# Fitting a nanobody to a cyanobacterial PASTA domain-containing protein

The surface this nanobody covers is mostly loop: a short acidic turn and a longer stretch running from a glutamate to a pair of prolines, with a patch of strand alongside. It belongs to a PASTA domain-containing protein from Cyanophyceae. Every structure and binding change here is computed, and none has been observed experimentally.

Target sequence: MFKKILLPVSLAFFITSCNNAKVPNVVGQEASYARGIIKGQGFETEVIEKIEDGIQPGQVLSQEPIAEASIKKGSKIKLTITKPPVYELKGSVRLLDSEIQGTDDYCYGSGGYSDIKGGMSVTVRDGKGNILATGNTESGVRPPGEYSNIQCTFSFNVNNIPKTEFYSVEVGRRGQMNYSYEEMNKQKWELVLSLG

Starting nanobody: QVQLVESGGGLVQAGGSLRLSCAASGITISKSRMAWYRQDPGKQRALVARILSTGATQYDDSVKGRFTISRDNAKNTVHLQMNSLKPEDTAVYYCNAVNSRSVQKYWGQGTQVTVSS

Backbone model:
Amino acid sequence: MFKKILLPVSLAFFITSCNNAKVPNVVGQEASYARGIIKGQGFETEVIEKIEDGIQPGQVLSQEPIAEASIKKGSKIKLTITKPPVYELKGSVRLLDSEIQGTDDYCYGSGGYSDIKGGMSVTVRDGKGNILATGNTESGVRPPGEYSNIQCTFSFNVNNIPKTEFYSVEVGRRGQMNYSYEEMNKQKWELVLSLG
Amino acid sequence: QVQLVESGGGLVQAGGSLRLSCAASGITISKSRMAWYRQDPGKQRALVARILSTGATQYDDSVKGRFTISRDNAKNTVHLQMNSLKPEDTAVYYCNAVNSRSVQKYWGQGTQVTVSS
Repeated sequence: MFKKILLPVSLAFFITSCNNAKVPNVVGQEASYARGIIKGQGFETEVIEKIEDGIQPGQVLSQEPIAEASIKKGSKIKLTITKPPVYELKGSVRLLDSEIQGTDDYCYGSGGYSDIKGGMSVTVRDGKGNILATGNTESGVRPPGEYSNIQCTFSFNVNNIPKTEFYSVEVGRRGQMNYSYEEMNKQKWELVLSLG
Repeated sequence: QVQLVESGGGLVQAGGSLRLSCAASGITISKSRMAWYRQDPGKQRALVARILSTGATQYDDSVKGRFTISRDNAKNTVHLQMNSLKPEDTAVYYCNAVNSRSVQKYWGQGTQVTVSS
């Protein structure tokens, strides 16, 4: 039984897609698990973080290329991974008192305000009393002008505050000030606390 | 070794502008109080402008609305933008840094600002 002579032209068909693989679907998966799946299929990962409120952090929000795309092995798959928002609280404690001690660049309270000084702890808690973040005040400075003798200001920053519904801010031993998340946003995470 | 190096001073006509710069080394300005002081002959240095680690600013009343203190944390540099200059602004201007915990003060060498009428 004779067969037709087959030309070697079909060699191109035997080379097709041997270096390609299908992109797995990892949307909605935990980031480390998703990277393992992608590596197991012969791809590499590129990670982009996106702040998403209300979504479990560390999950794959999107991928590029989409699942089932056929691309060359060793190609990078871009994963967009969720990241929770964090905030920086900026503020000051303003002491108004006639018995402020020290210099213009280094002032502090005395008498009943002897605890009002540089290095006071700043503690931010959630509504359950759990510590979210901490900081310390700087040393006190007097403002320029007519109030310099009766005012001493202690600046502070508190970084990496997670989102929660309620916040409590305490500086040193002077009690707690309470804020909702919405109040913090309205104030642009800036506070001035007054004593005296 | 902490060093503060001022630049940008000079002669300018009244109504003009200058921008002073203070390049810092050996200290991180984002964690320090930075200030500009002026000194007139025979007088003590006087505060012109201060920027706190929070970014809050304080100004002497005579320069409020005309001068702006700012910092560039990436370049570790503090600036004083001086607008609407008056002959009374003529002085030597000094960059100042204060470590807010140790209260150690550092000074630059000063830069002359001269405002002609």

In the starting model, binder R33 in CDR1 spans both loops, reaching target D105, E138 and S139. CDR2 lies against the longer loop and the strands, while CDR3 meets target D105, Y106, E138 and S139. Each mutant is made from the incumbent, the best design so far, and compared with it.

## T54V

T54V in CDR2 is expected to reduce affinity. Valine still rests against target S155 and F156 and adds N157, but the backbone hydrogen bond to target K90 disappears. The two side chains are similar in shape, so this spot may prefer threonine's polarity.

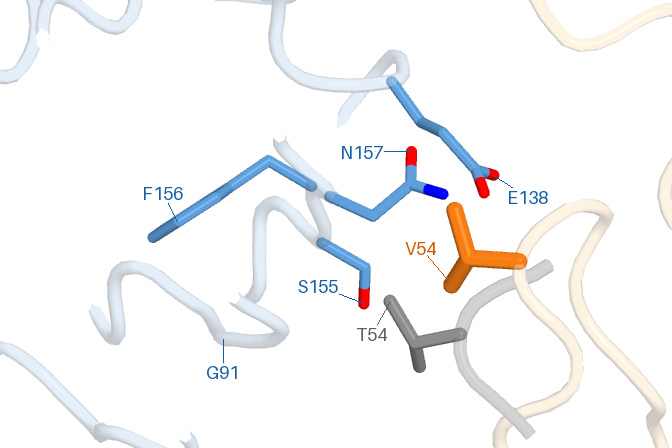
T54V near target S155, F156 and N157, with the old side chain gray, the new one orange and target residues blue. The close-ups each come from a single predicted structure, whose polar contacts are dashed; the description keeps to bonds found in a majority of the models.

## S100M

This CDR3 mutant scores far below the incumbent. Serine sits against target E138 and makes two hydrogen bonds with target S139, one of them backbone to backbone. With methionine, the model finds no reliable placement for the binder. Such a close approach probably leaves little room for a long side chain.

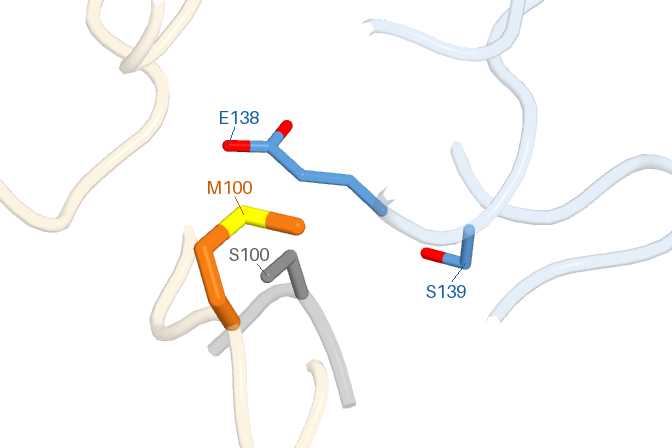
S100M with target E138 and S139.

## S102G

S102G, also in CDR3, leaves predicted affinity about the same and is not kept. Serine has no consistent partner, whereas glycine makes a backbone hydrogen bond to target S139. Meanwhile binder V103 comes away from target Y106, so the gain and loss may cancel.

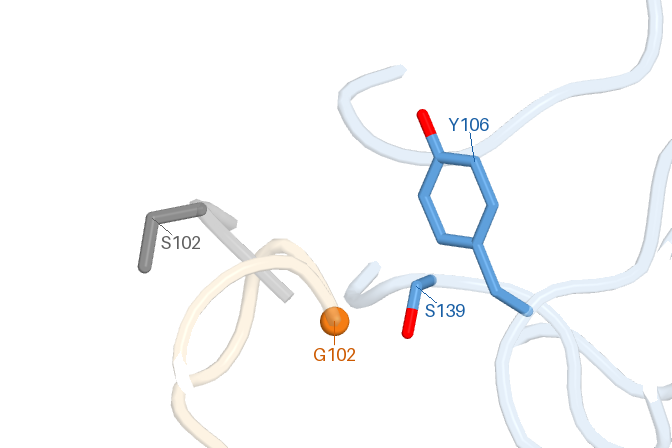
S102G near target Y106 and S139, with the old binder superimposed on the new pose.

## R101Y

R101Y comes out ahead in the prediction and becomes the incumbent. The CDR3 arginine only grazes target N136, while tyrosine lies against target E138. A flat ring can cover the carbon portion of a glutamate, which plausibly offers more than a flexible, charged side chain with little to hold.

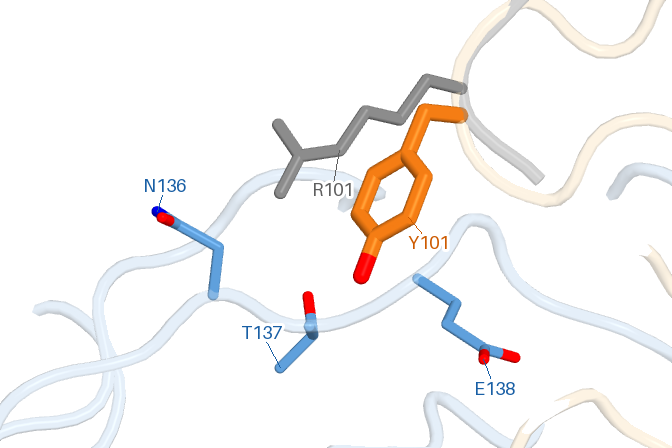
R101Y beside target N136, T137 and E138.

## S100M again

With Y101 in place, S100M is again a far poorer predicted binder. This time the contacts can be read: methionine keeps the packing against target E138 and the main-chain pairing with S139, but loses the second hydrogen bond to that serine. Two similar outcomes suggest that the difficulty lies at binder position 100 itself.

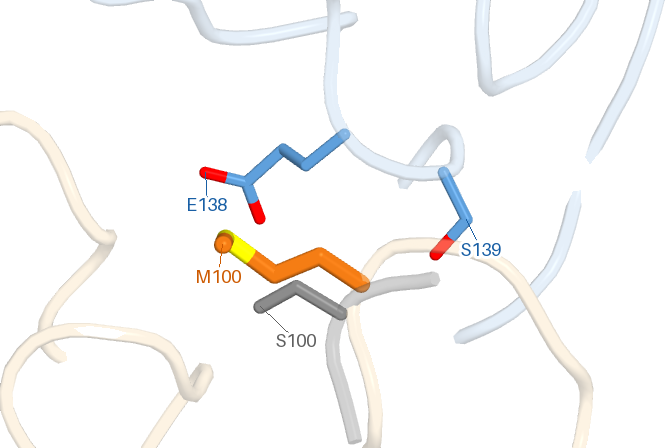
S100M in the Y101 binder, beside target E138 and S139.

## V103P

Proline at this CDR3 position is expected to enhance affinity, and it is carried forward with R101Y. Like valine, it leans on target Y106. Elsewhere, binder T54 gains contact with target N157, and binder R33 loses a hydrogen bond to target S139. These exchanges do not clearly explain the result, though proline may stiffen the loop in a suitable shape.

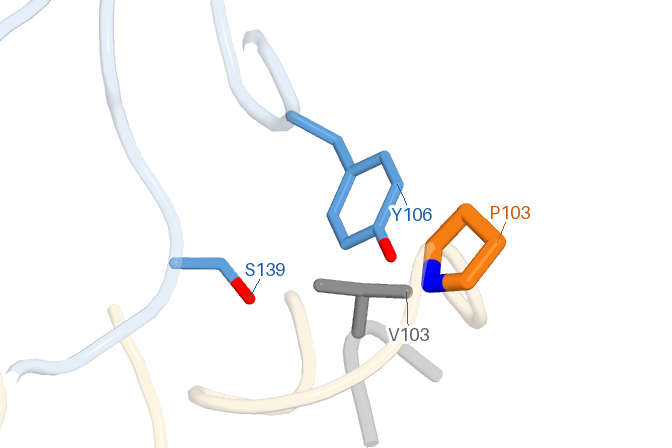
V103P with target Y106 and S139.

## Q58T

Q58T in CDR2 falls far behind in the prediction. Both side chains touch target P144, yet over in CDR3, binder S100 loses a hydrogen bond that it makes to target E138 in the incumbent. Perhaps the shorter threonine can reach the proline only if the binder shifts.

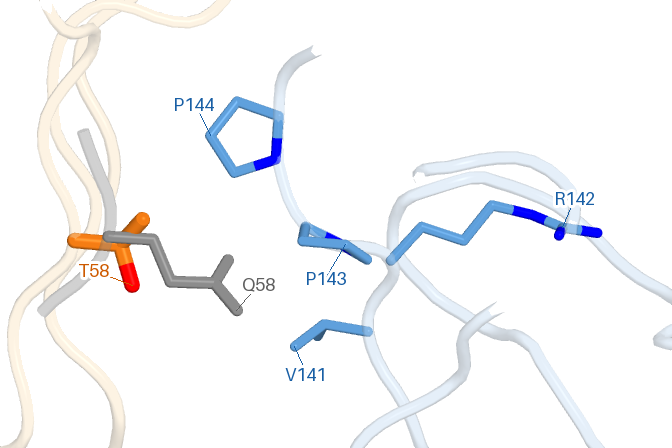
Q58T beside the target loop from V141 to P144.

## K105R

K105R scores level with the incumbent, so lysine stays at this CDR3 position. Arginine preserves the salt bridge to target D105 and adds a hydrogen bond to target T103. Either positive side chain seems to serve the aspartate, and the extra bond brings no evident benefit.

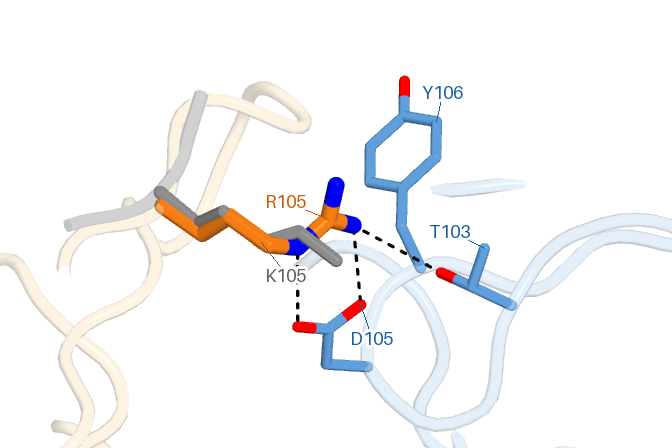
K105R with target T103, D105 and Y106.

## S53F

By the model, the CDR2 mutant S53F is less likely to bind. Serine hydrogen-bonds to target E138 through both backbone and hydroxyl, whereas phenylalanine merely presses against it. Binder R33 gains a salt bridge to that glutamate and a bond to the target G140 backbone, while binder S100 loses its packing against the glutamate. The gains apparently cannot replace a small donor next to the carboxylate.

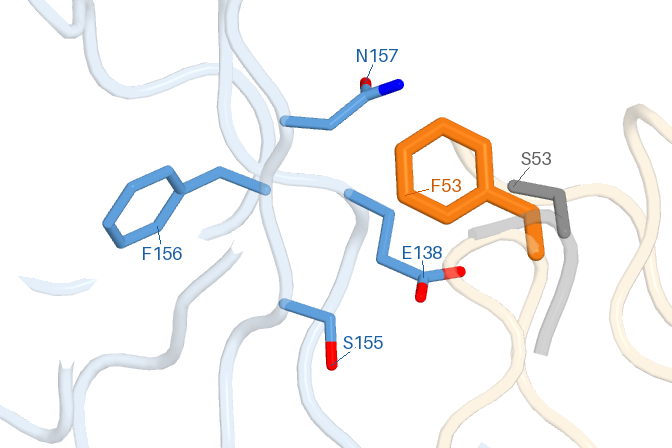
S53F near target E138, S155, F156 and N157.

## R33S

R33S is expected to reduce affinity sharply. In the incumbent, this CDR1 arginine hydrogen-bonds to the backbones of target D105 and S139, linking the two loops. With serine, the modelled complex is too uncertain to interpret. The side chain is presumably too short to span the gap, and it also lacks the charge.

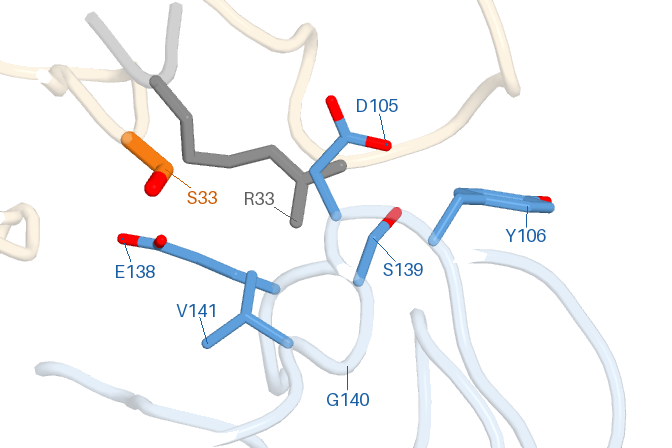
R33S with target D105, Y106 and E138 through V141.

## Q58A

The alanine mutant scores far below the incumbent. Glutamine lies against target P144, and once it is trimmed to a methyl group, the model cannot settle on a binding arrangement. Together with Q58T, this suggests that the CDR2 position needs enough bulk to meet the proline comfortably.

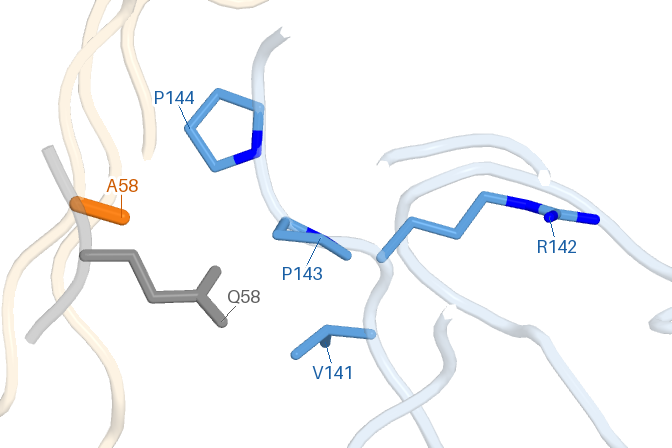
Q58A near target V141, R142, P143 and P144.

## R33K

R33K gives a better predicted binder and joins R101Y+V103P in the incumbent. Where arginine bonds to the backbones of target D105 and S139, lysine bonds to those of D105 and G140 and to the S139 side chain, with its stem along target E138 and V141. Binder T54 gains a hydrogen bond to target S155, although binder Y101 loses its packing against the glutamate. Lysine keeps the reach and charge that serine lacks, and its compact tip may fit this cluster of oxygens better than arginine's broad one.

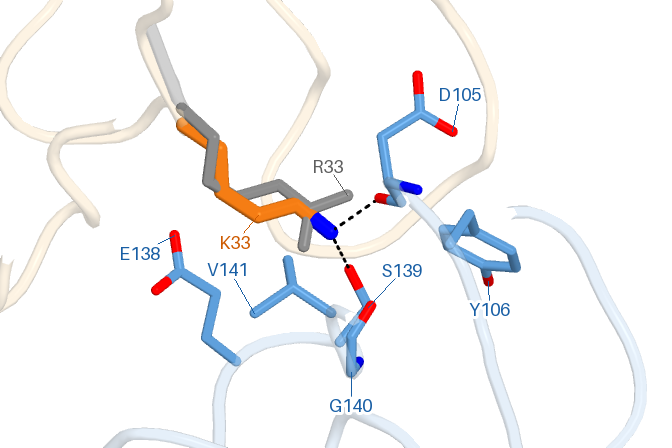
R33K among target D105, E138, S139, G140 and V141.

## S100N

S100N comes out behind in the prediction. Asparagine retains both bonds to target S139 but loses serine's hydrogen bond to target E138. Binder L52, T54 and Y101 pick up contacts, while binder K33 loses its hold on target E138 and G140. As with methionine, a larger residue seems to disturb a closely fitted spot.

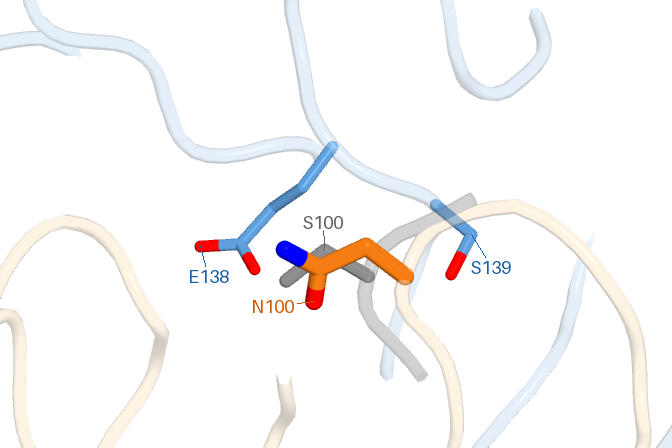
S100N beside target E138 and S139.

## V98L

Lengthening this CDR3 valine to leucine is expected to reduce affinity. Both touch target D105, and binder Y101 regains its packing against target E138. However, three hydrogen bonds disappear, from binder K33, S53 and T54 to target G140, E138 and S155, respectively. The added bulk may nudge the neighbouring interface out of alignment.

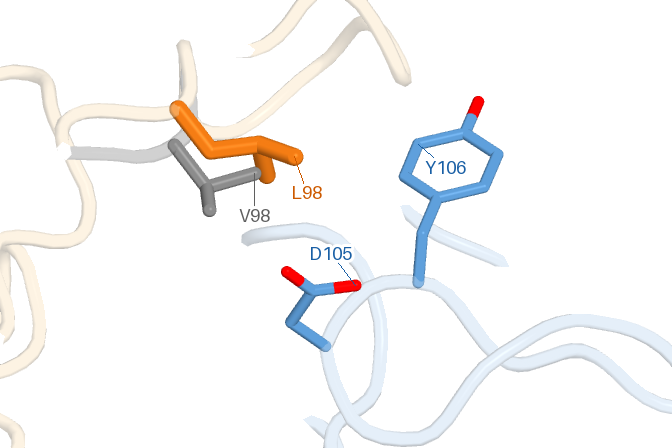
V98L with target D105 and Y106.

## N99D

N99D makes no appreciable difference to predicted binding and is not adopted. Asparagine and aspartate alike only brush target S139. This CDR3 side chain is probably too little engaged for its charge to matter.

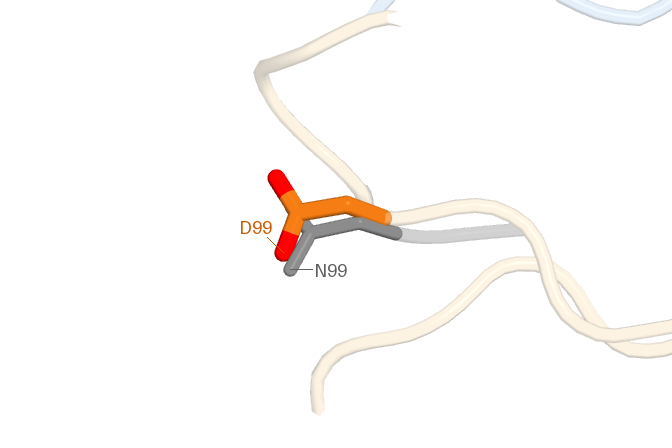
N99D, with no target residue near enough to draw.

## Q58I

Q58I scores about even with the incumbent, which keeps its glutamine. Isoleucine maintains the contact with target P144, though binder R50 comes off target V141. Since threonine and alanine fare so much worse, sufficient size appears to matter more here than the amide. Isoleucine branches just as threonine does, so branching alone is unlikely to explain Q58T.

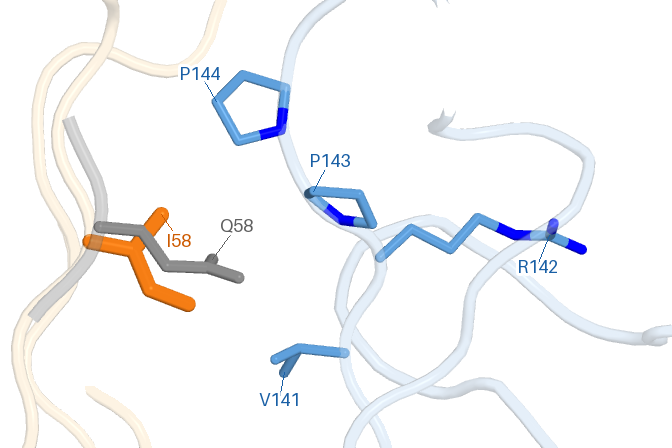
Q58I alongside target V141 through P144.

## L52N

L52N in CDR2 is a poorer predicted binder. Leucine covers target V141, whereas asparagine leaves it to lie against target E138 and hydrogen-bond to both that glutamate and target S155. Binder Q58 also gains a bond to the target R142 backbone. Polar groups must shed water to pair, so the new bonds may be worth less than the lost hydrophobic contact.

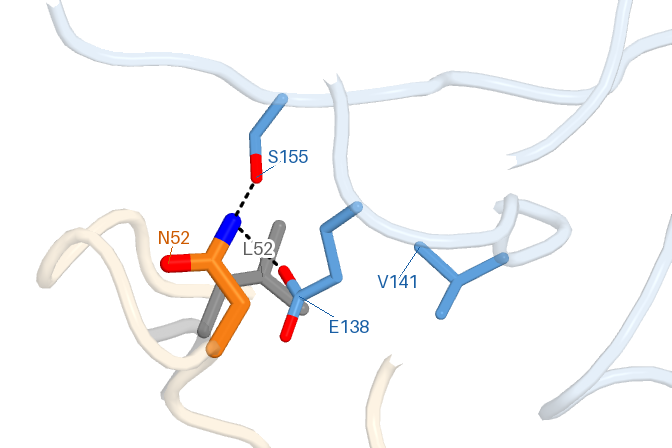
L52N with target E138, V141 and S155.

## Y101Q

Y101Q roughly ties in the prediction, and tyrosine stays. By now the ring only skims the target, while glutamine hydrogen-bonds to the backbones of target G119 and T137. Binder K33 adds a bond to the target S139 backbone, but binder S100 loses its bond to target E138. These changes may offset one another.

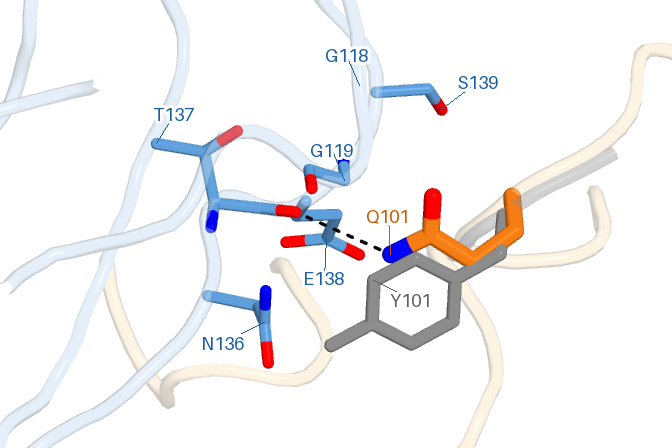
Y101Q near target G118, G119 and N136 through S139.

## R33K+R101Y+V103P

The best design overall is R33K+R101Y+V103P. It scores far above the starting nanobody, and its interface is predicted with confidence.

Final sequence: QVQLVESGGGLVQAGGSLRLSCAASGITISKSKMAWYRQDPGKQRALVARILSTGATQYDDSVKGRFTISRDNAKNTVHLQMNSLKPEDTAVYYCNAVNSYSPQKYWGQGTQVTVSS

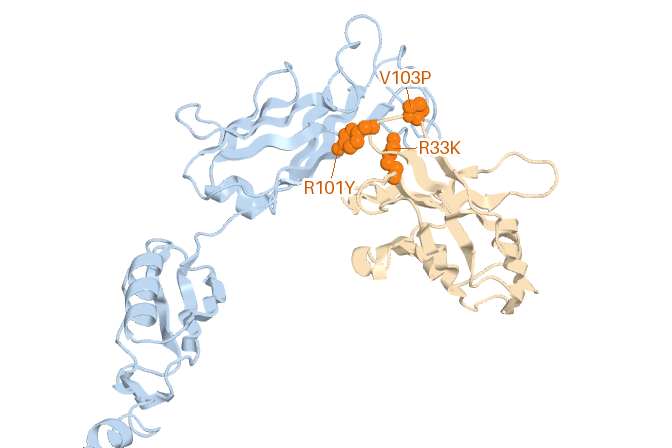
The final complex, with the target pale blue, the binder pale orange and the side chains of R33K+R101Y+V103P as orange spheres.

## What this target wants from a binder

The predictions favor a polar core built around the target's E138 to G140 stretch. Binder position 33 needs a long, positive side chain to link that stretch to target D105, with lysine the best of those tried. Serines at binder 53 and 100 supply close hydrogen bonds, threonine is preferred to valine at 54, and either lysine or arginine at 105 pairs with target D105.

Around this core, the model favors well-sized packing: binder L52 on target V141, binder V98 on target D105, binder P103 on target Y106, and glutamine or isoleucine at binder 58 on target P144. At binder 101, tyrosine improves on arginine, and glutamine does about as well as tyrosine in the final background. Positions 99 and 102 tolerate the mutations tried.

The changes to avoid in the binder are shrinking 33 to serine or 58 to threonine or alanine, enlarging 53, 98 or 100, and swapping L52 for asparagine. Extra hydrogen bonds alone do not reliably raise predicted affinity, particularly when they come at the cost of existing contacts.